# A nanobody interface on a *Lactobacillus iners* 3-dehydroquinate dehydratase family protein

## The starting design

The target is a 3-dehydroquinate dehydratase family protein from *Lactobacillus iners*, possibly one domain of it, and the binder is a 114-residue nanobody. All structures and outcomes here are computed, so the effects on binding are plausible predictions, not measurements.

Target sequence: MQNYEEIIFNNLEKRKVIINQKTTEPEIIAQALKCNNLSQMMEWRIDYYEHATEIDRLLALNQQIHQQAPQLQILTTFRSQKLGGKTELCSEDAYLNLVELLINFNFGTAIDIELDHTPDRVNDLIKKAKNKHLLIREYHN

Starting nanobody: QVQLQESGGGLVQAGGSLRLSCAASGSSSRFSAAGWYRQAPGKQREFVAISVSSITKYAGSVKGRFTISRDNAKNTVYLQMNSLEPEDTAVYYCNVFYGLDSYWGQGTQVTVSA

Backbone model:
């Protein structure tokens, strides 16, 4: 069975996604290929990736996903540990810095932004994502 | 404590070139990523360029004119700015990463006259 979720973006658009919670690069890529073959949007839970905090490995994996699944629509999500995520970060700013990198490096067509962080930084990330025409899931609670 | 020393800003005529430098000190580790942002008066700070390992990214407005590079031995990141336009006028900020923690320089003014 596929792990489904319905996502409501901040522009009120609704989409069904298949959740990718795989831990290894081959498994993450295999799930991305499956979603691409089904023409389904994928939520990539980056916090499940065993190397999620190794920026160079994360960027290389993203390049591989886009090369192998060029039409895949991706909601990119790093769920912080305080909200149930699977990777601990070394500081509050590390979450915000990671999300900014995901936006800057065009990881997906949609981005998850947790609202329960420094308000000025969160607002800046939302503005950056809007300027890049990303769909935004604002996450709280 | 991490300290950043920015240099290379100034006044230049349109079509000219400048090279910005940002030297990092105060950590025994090398930075994992480094980049440049800029802020014009009354505008939000905007992304210019970033370098992570062998991967670089540029804002569309500067692609082909600006080149980011690094000297790992000197723990320094550079921004070569060619074919400068008045729209490039801004305070330029260096941003370096140690892991996912980032540090910002104080900024250096670049002014491009017509």
């Amino acid at each position: 069975m596929q792990n489904y979720e319905e996502i409501i973006f901040n522009n009120l658009e609704k989409r069904k996604v298949i959740i990718n919670q795989k831990t290894t690069e081959p498994e993450i890529i295999a799930q991305a290929l499956k979603c691409n073959n089904l023409s389904q949007m994928m939520e990539w839970r980056i916090d499940y990736y065993e190397h999620a905090t190794e920026i160079d490995r994360l960027l290389a994996l993203n390049q591989q996903i886009h090369q192998q699944a060029p039409q895949l629509q991706i909601l990119t999500t790093f769920r912080s540990q305080k909200l149930g995520g699977k990777t601990e970060l070394c500081s509050e700013d590390a979450y915000l810095n990671l999300v900014e990198l995901l936006i800057n490096f065009n990881f997906g067509t949609a981005i998850d932004i947790e609202l329960d962080h420094t308000p000025d930084r969160v607002n800046d990330l939302i503005k950056k994502a809007k300027n890049k025409h990303l769909l935004i899931r604002e996450y709280h609670n | 404590q991490v300290q950043l020393q920015e240099s290379g800003g100034g006044l230049v005529q349109a079509g000219g070139s400048l090279r910005l430098s940002c030297a990092a000190s105060g950590s025994s580790s090398r930075f994992s990523a480094a980049g440049w942002y800029r802020q014009a008066p009354g505008k939000q700070r905007e992304f210019v360029a970033i370098s992570v390992s062998s991967i670089t990214k540029y804002a569309g407005s500067v692609k082909g004119r600006f080149t980011i590079s690094r000297d790992n031995a000197k723990n320094t990141v550079y921004l070569q700015m060619n074919s400068l336009e008045p729209e490039d006028t801004a305070v330029y900020y260096c941003n370096v990463f140690y892991g996912l923690d980032s540090y910002w320089g104080q900024g250096t003014q670049v002014t491009v006259s017509a």

Residues are numbered sequentially along each chain, not by an antibody scheme. Mutations always refer to the binder.

The nanobody sits on a largely helical surface. In CDR2, binder I50, V52, I55 and K57 gather around target F105, with some also reaching target I55 and L59. In CDR3, binder L100 lies against target T53, I55, A94 and L98. Target N97 touches binder F97 and hydrogen-bonds to binder S102 and the backbone of binder L100. From the framework, Y37 hydrogen-bonds to target E100.

## The CDR3 and CDR2 loops

The first step, F97Y/D101T, changes a phenylalanine resting on target N97 and an aspartate that grazes target C90, S91, A94 and N97. The pair is expected to enhance affinity and becomes the best design so far. Y97 reaches target I55 and L101 as well as N97, while T101 stays peripheral. Binder Q44 also gains contact with target K127, and binder V52 with target D56. The tyrosine's wider reach may explain the gain, although the mutations are not separated.

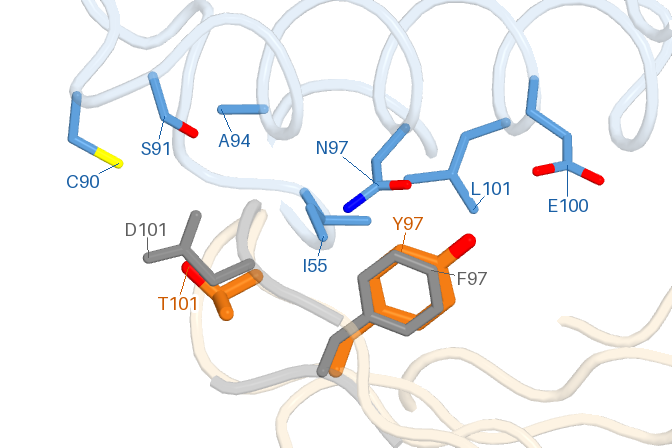
F97Y/D101T near target I55, N97 and L101, with old side chains in gray, new ones in orange and target residues in blue. Only one of the repeated predictions is pictured each time, with dashes for its possible hydrogen bonds; some don't hold up in repeat predictions, and the text doesn't count them.

K57N/G99V replaces a lysine lying against target F105 and a glycine at the fringe of target I55. The variant ranks far lower, and its placement on the target is uncertain. Asparagine lacks lysine's long aliphatic stem, and valine may restrict a loop that needs glycine's flexibility. Either could be responsible.

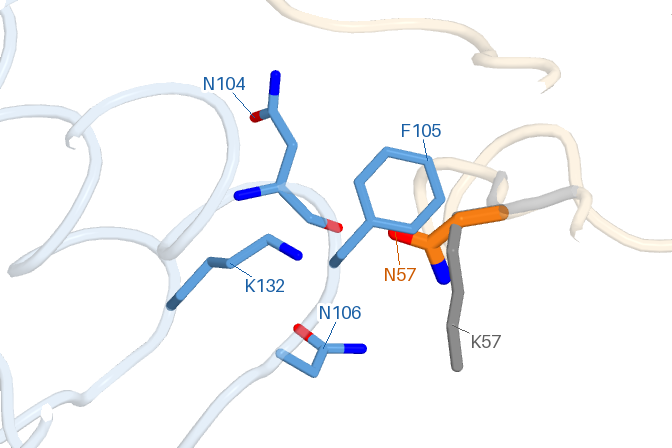
K57N laid onto the earlier pose, beside target N104, F105 and N106.

In I55L/Y97T, the outgoing isoleucine touches target L59 and F105, and the tyrosine spans target I55, N97 and L101. This step is expected to reduce affinity. Binder L55 keeps the same partners, but T97 makes no lasting contact. The framework also loses its links to target N104, through Y37 and F47, and to target K127. Threonine is probably too short to replace the ring.

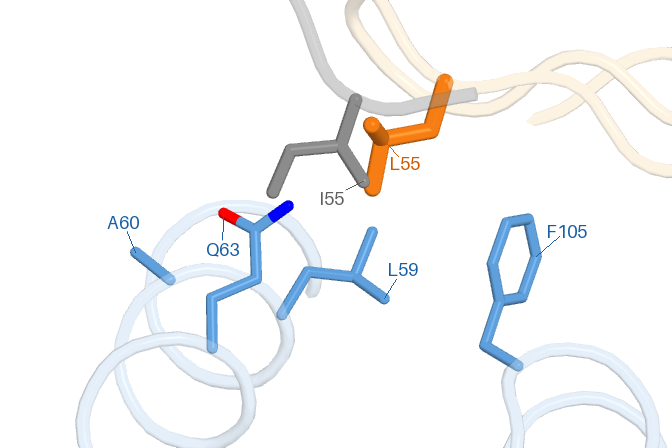
I55L beside target L59, Q63 and F105.

## Around target A94 and N97

L100R/T101I alters the leucine nestled among target T53, I55, A94 and L98, along with the threonine skimming target C90 and N97. It ranks far below the best design so far, and no reliable binding arrangement emerges. Arginine would bring a long, charged side chain into a mostly nonpolar site, a likely cost, though I101 may also contribute.

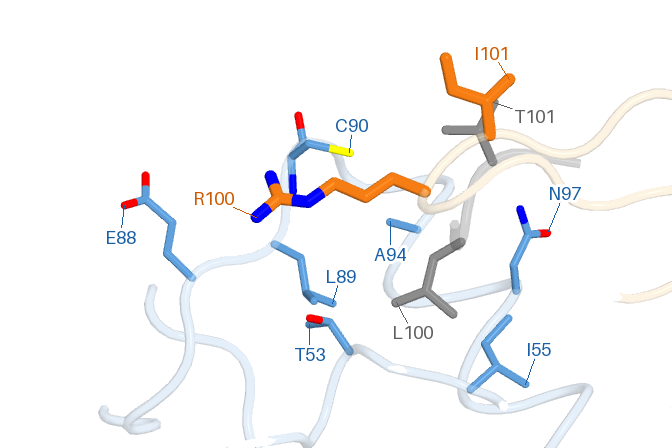
L100R/T101I laid onto the earlier pose, near target T53, I55, C90 and A94.

Y97E changes only the tyrosine that contacts target I55, N97 and L101. The mutation is expected to reduce affinity sharply, and the complex cannot be modelled with confidence. Glutamate removes the aromatic surface and would put a negative charge near hydrophobic residues and target E100, which suggests a poor match in both shape and charge.

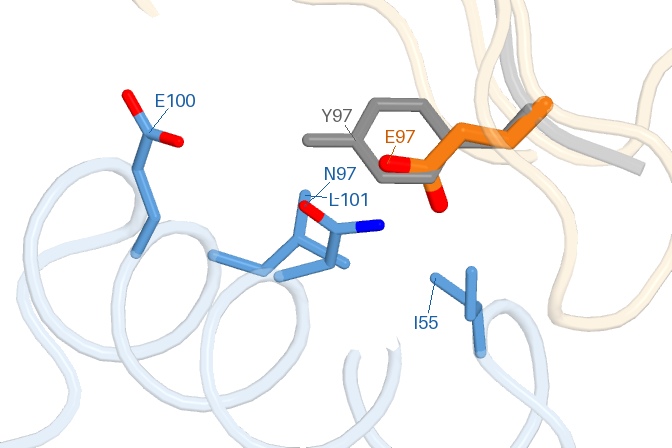
Y97E laid onto the earlier pose, among target I55, N97, E100 and L101.

S32A/Y97N replaces the same tyrosine, together with a CDR1 serine that only brushes target I55. The result ranks much lower, with no dependable position on the target. Asparagine is neutral, so charge cannot be the explanation here. Loss of the ring is the common thread with threonine and glutamate, although the effect of A32 is unknown.

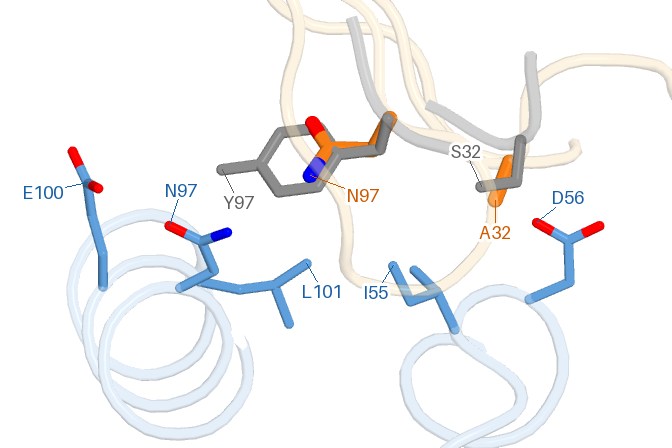
S32A/Y97N near target I55, D56, N97 and L101.

L100V/T101K returns to the leucine beside target A94 and L98 and the threonine at the edge of target C90 and N97. A large reduction in affinity is expected, and the binding mode is unresolved. Valine is hydrophobic but shorter than leucine and may leave the site underfilled. The added lysine could also play a part.

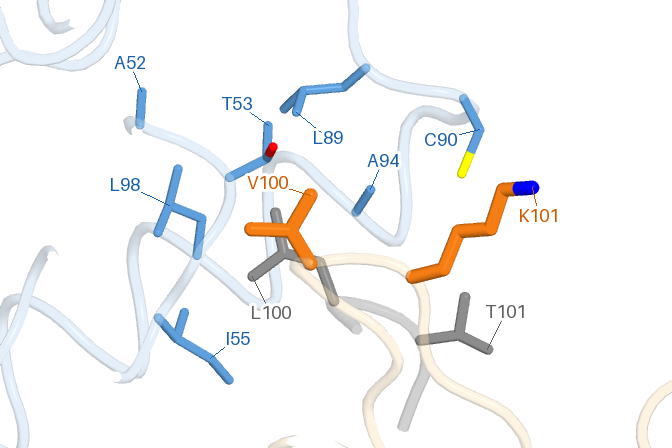
L100V/T101K near target T53, I55, C90, A94 and L98.

I50V/S102Y shortens an isoleucine touching target F105 and replaces the serine that hydrogen-bonds to target N97. This pair ranks far lower and yields no trustworthy model of the complex. Valine may cover F105 less well, or tyrosine may be too bulky beside N97.

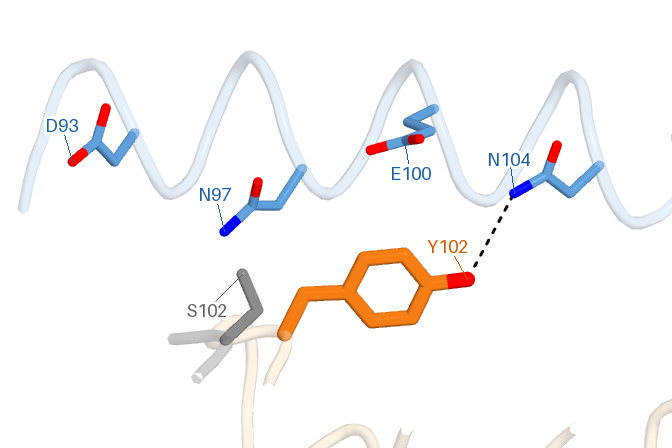
S102Y beside target D93, N97, E100 and N104.

V52L/Y97F enlarges the valine that meets target I55, D56, L59 and F105, and removes the hydroxyl from the tyrosine spanning target I55, N97 and L101. The variant ranks lower. L52 loses target D56, F97 touches only target N97, and binder Q44 leaves target K127. These changes undo the contacts gained in the first step even though T101 remains, consistent with a role for tyrosine. Crowding by L52 is also possible.

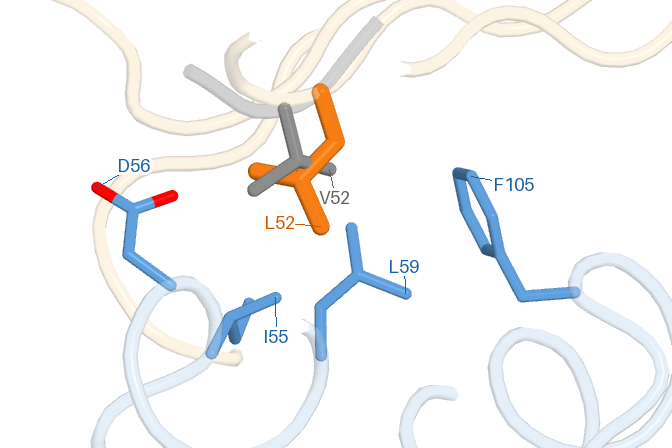
V52L among target I55, D56, L59 and F105.

## Target D56 and neighboring surfaces

S32R/S102A changes the serine at the margin of target I55 and the serine hydrogen-bonded to target N97. The pair is expected to enhance affinity and is carried forward. R32 forms a salt bridge with target D56, while A102 retains only a faint contact with target N97 and binder Y37 loses its hydrogen bond to target N104. The new charge pair plausibly outweighs these losses, and the S102 hydrogen bond appears dispensable in this setting.

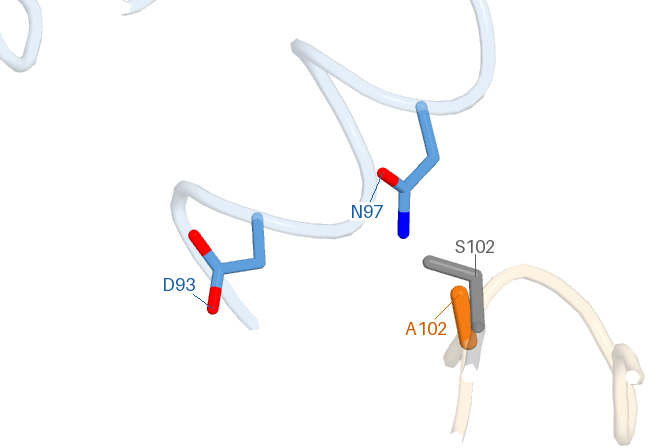
S102A beside target D93 and N97.

S53E replaces a CDR2 serine in slight contact with target D56. It ranks lower than the new best design. E53 presses against D56, bringing negative charges together, and repulsion is the likely cost. The hydrogen bond from binder Y37 to target E100 also disappears, as does the contact between binder I55 and target F105.

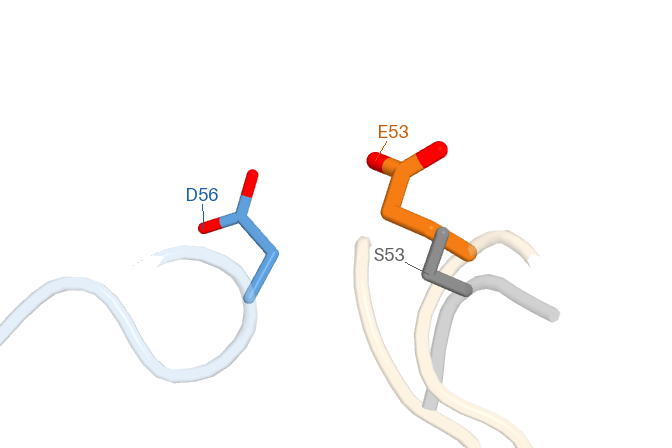
S53E next to target D56.

I55V/L100I modifies the isoleucine now touching target L59, Q63 and F105, and the leucine set among target T53, I55, A94 and L98. Although both changes are conservative, they are expected to reduce affinity greatly, leaving the nanobody's position in doubt. Isoleucine has leucine's volume but branches closer to the backbone, so shape may matter at position 100. The shorter V55 may add to the loss.

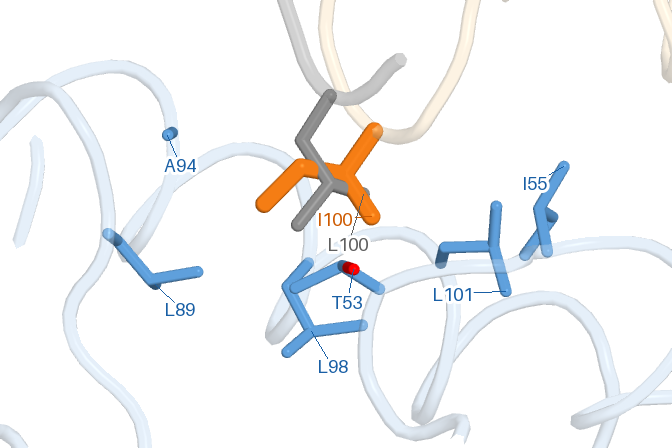
L100I among target T53, I55, A94 and L98.

Y97R/L100I changes both the tyrosine over target N97 and L101 and the leucine by target A94 and L98. The combination ranks far lower, again without a credible docking arrangement. Each mutation fits an earlier pattern, the loss of the ring or of leucine's shape, but their shares cannot be separated.

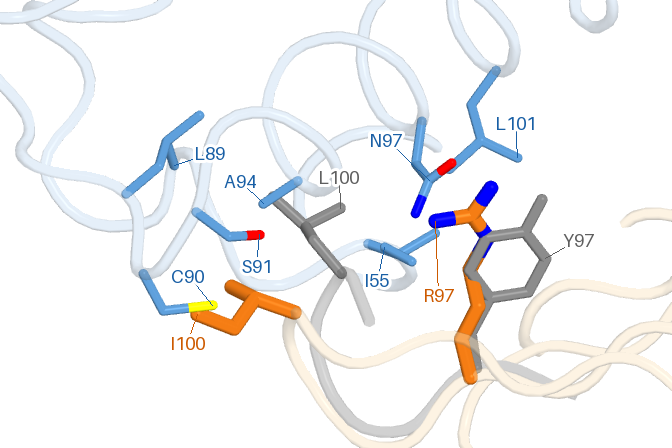
Y97R/L100I laid onto the earlier pose, near target I55, A94, N97 and L101.

R32H replaces the arginine paired with target D56. On its own, this mutation is expected to reduce affinity. H32 holds no persistent contact with the target, and binder I55 loses target Q63. Histidine is shorter and mostly uncharged at neutral pH, so the result supports a contribution from the salt bridge.

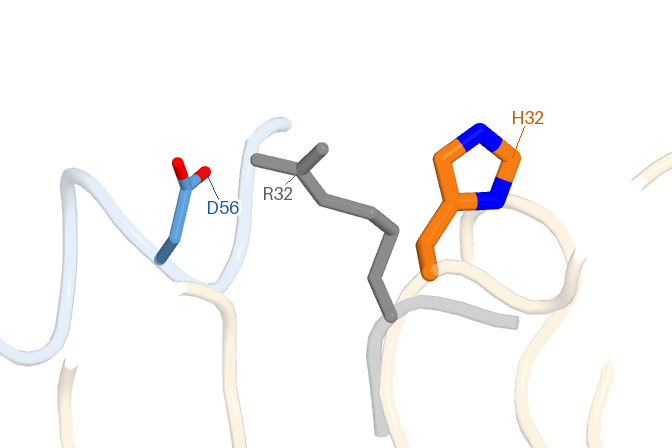
R32H near target D56.

## Around target I55, L59 and F105

V52R/L100N replaces the valine touching target I55, D56, L59 and F105, and the leucine against target T53, I55, A94 and L98. It ranks far lower, and the model cannot place the nanobody reliably. Both mutations put polar groups into largely nonpolar surroundings, and any attraction between R52 and target D56 is apparently insufficient to compensate.

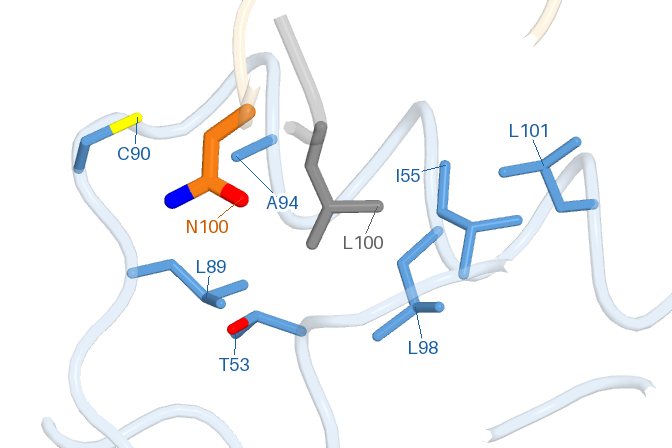
L100N laid onto the earlier pose, among target T53, I55, A94 and L98.

I50L/I55V changes two isoleucines that share target F105, the second also reaching target L59 and Q63. This step is expected to reduce affinity. L50 adds target L101 and V55 loses target Q63, while both keep F105. The contacts do not clearly explain the decline. V55 does permit a defined complex here, which suggests that L100I contributed to the larger loss with I55V/L100I.

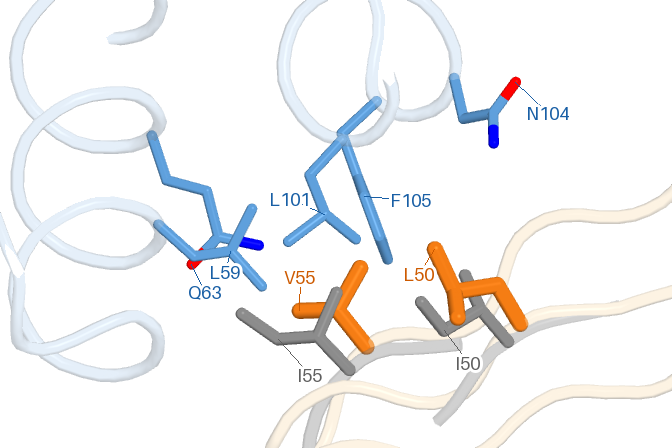
I50L/I55V near target L59, Q63, L101 and F105.

V52A trims the valine lying against target I55, D56, L59 and F105. The mutation ranks far higher and gives the new best design so far. A52 touches only target F105, and the contacts of binder I55 with target Q63 and of binder L100 with target I55 are lost. However, binder S53 now hydrogen-bonds to target D56, binder Y37 regains its hydrogen bond to target N104, and binder I50 reaches N104 too. The smaller side chain may let CDR2 settle more favorably, consistent with the lower ranking of the variants carrying leucine or arginine here.

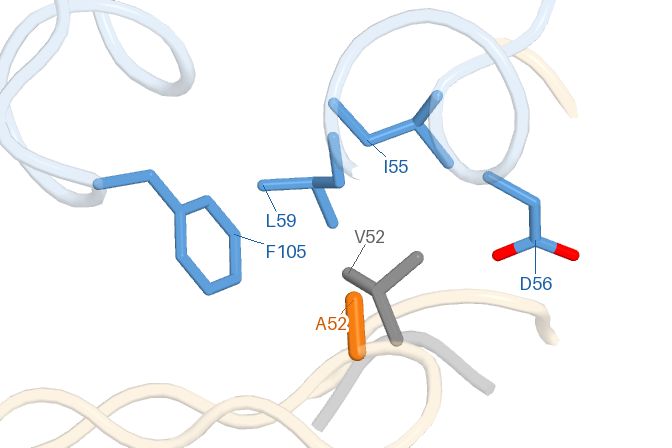
V52A near target I55, D56, L59 and F105.

I50F/I55L replaces the isoleucine touching target N104 and F105 and the one touching target L59 and F105. The pair is expected to reduce affinity substantially. The nanobody shifts, with F50 meeting target L59 and F105 and binder L55 keeping only L59. Binder A33, Y97 and L100 gain contact with target I55, but binder Y37 loses its hydrogen bonds to target E100 and N104, and binder F47 leaves N104. The bulky ring may force the shift, since I55L previously kept its partners.

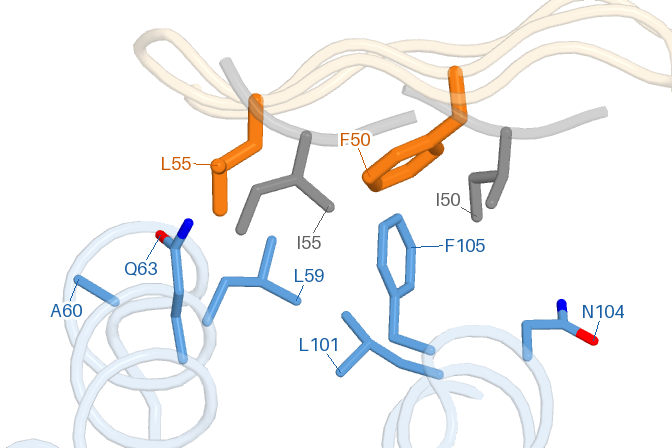
I50F/I55L near target L59, L101, N104 and F105.

## The resulting design

The best design overall is the one reached with V52A, carrying S32R/V52A/F97Y/D101T/S102A. It ranks far higher than the start, and its interface is predicted with confidence.

Final nanobody: QVQLQESGGGLVQAGGSLRLSCAASGSSSRFRAAGWYRQAPGKQREFVAISASSITKYAGSVKGRFTISRDNAKNTVYLQMNSLEPEDTAVYYCNVYYGLTAYWGQGTQVTVSA

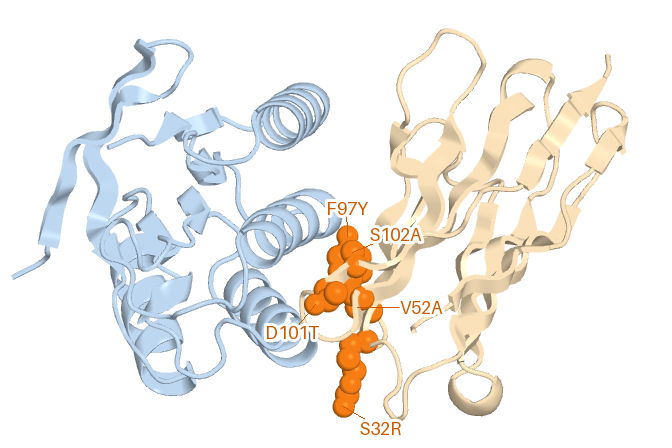
The final complex, with the target in pale blue, the binder in pale orange and side chains that differ from the start as orange spheres.

## What this target wants from a binder

In CDR3, the predictions favor tyrosine at position 97, against target N97 and L101. They also favor leucine at 100, against target T53, A94 and L98, with its backbone bonded to target N97. Every variant replacing that leucine ranks far lower, though each carries another mutation.

Around target F105, the predictions favor a small alanine at binder position 52, flanked by isoleucines at 50 and 55, with K57 touching target F105 and N106. At target D56, they favor arginine at binder position 32 for a salt bridge and serine at 53 for a hydrogen bond. The framework completes the modelled interface, with Y37 bonded to target E100 and N104, F47 against N104, and Q44 bonded to target K127.

The predictions disfavor negative charge at binder positions 53 and 97, loss of the ring at 97, and added bulk at 50 or 52. They reward fit over sheer contact area, and even swaps among similar hydrophobic residues call for caution.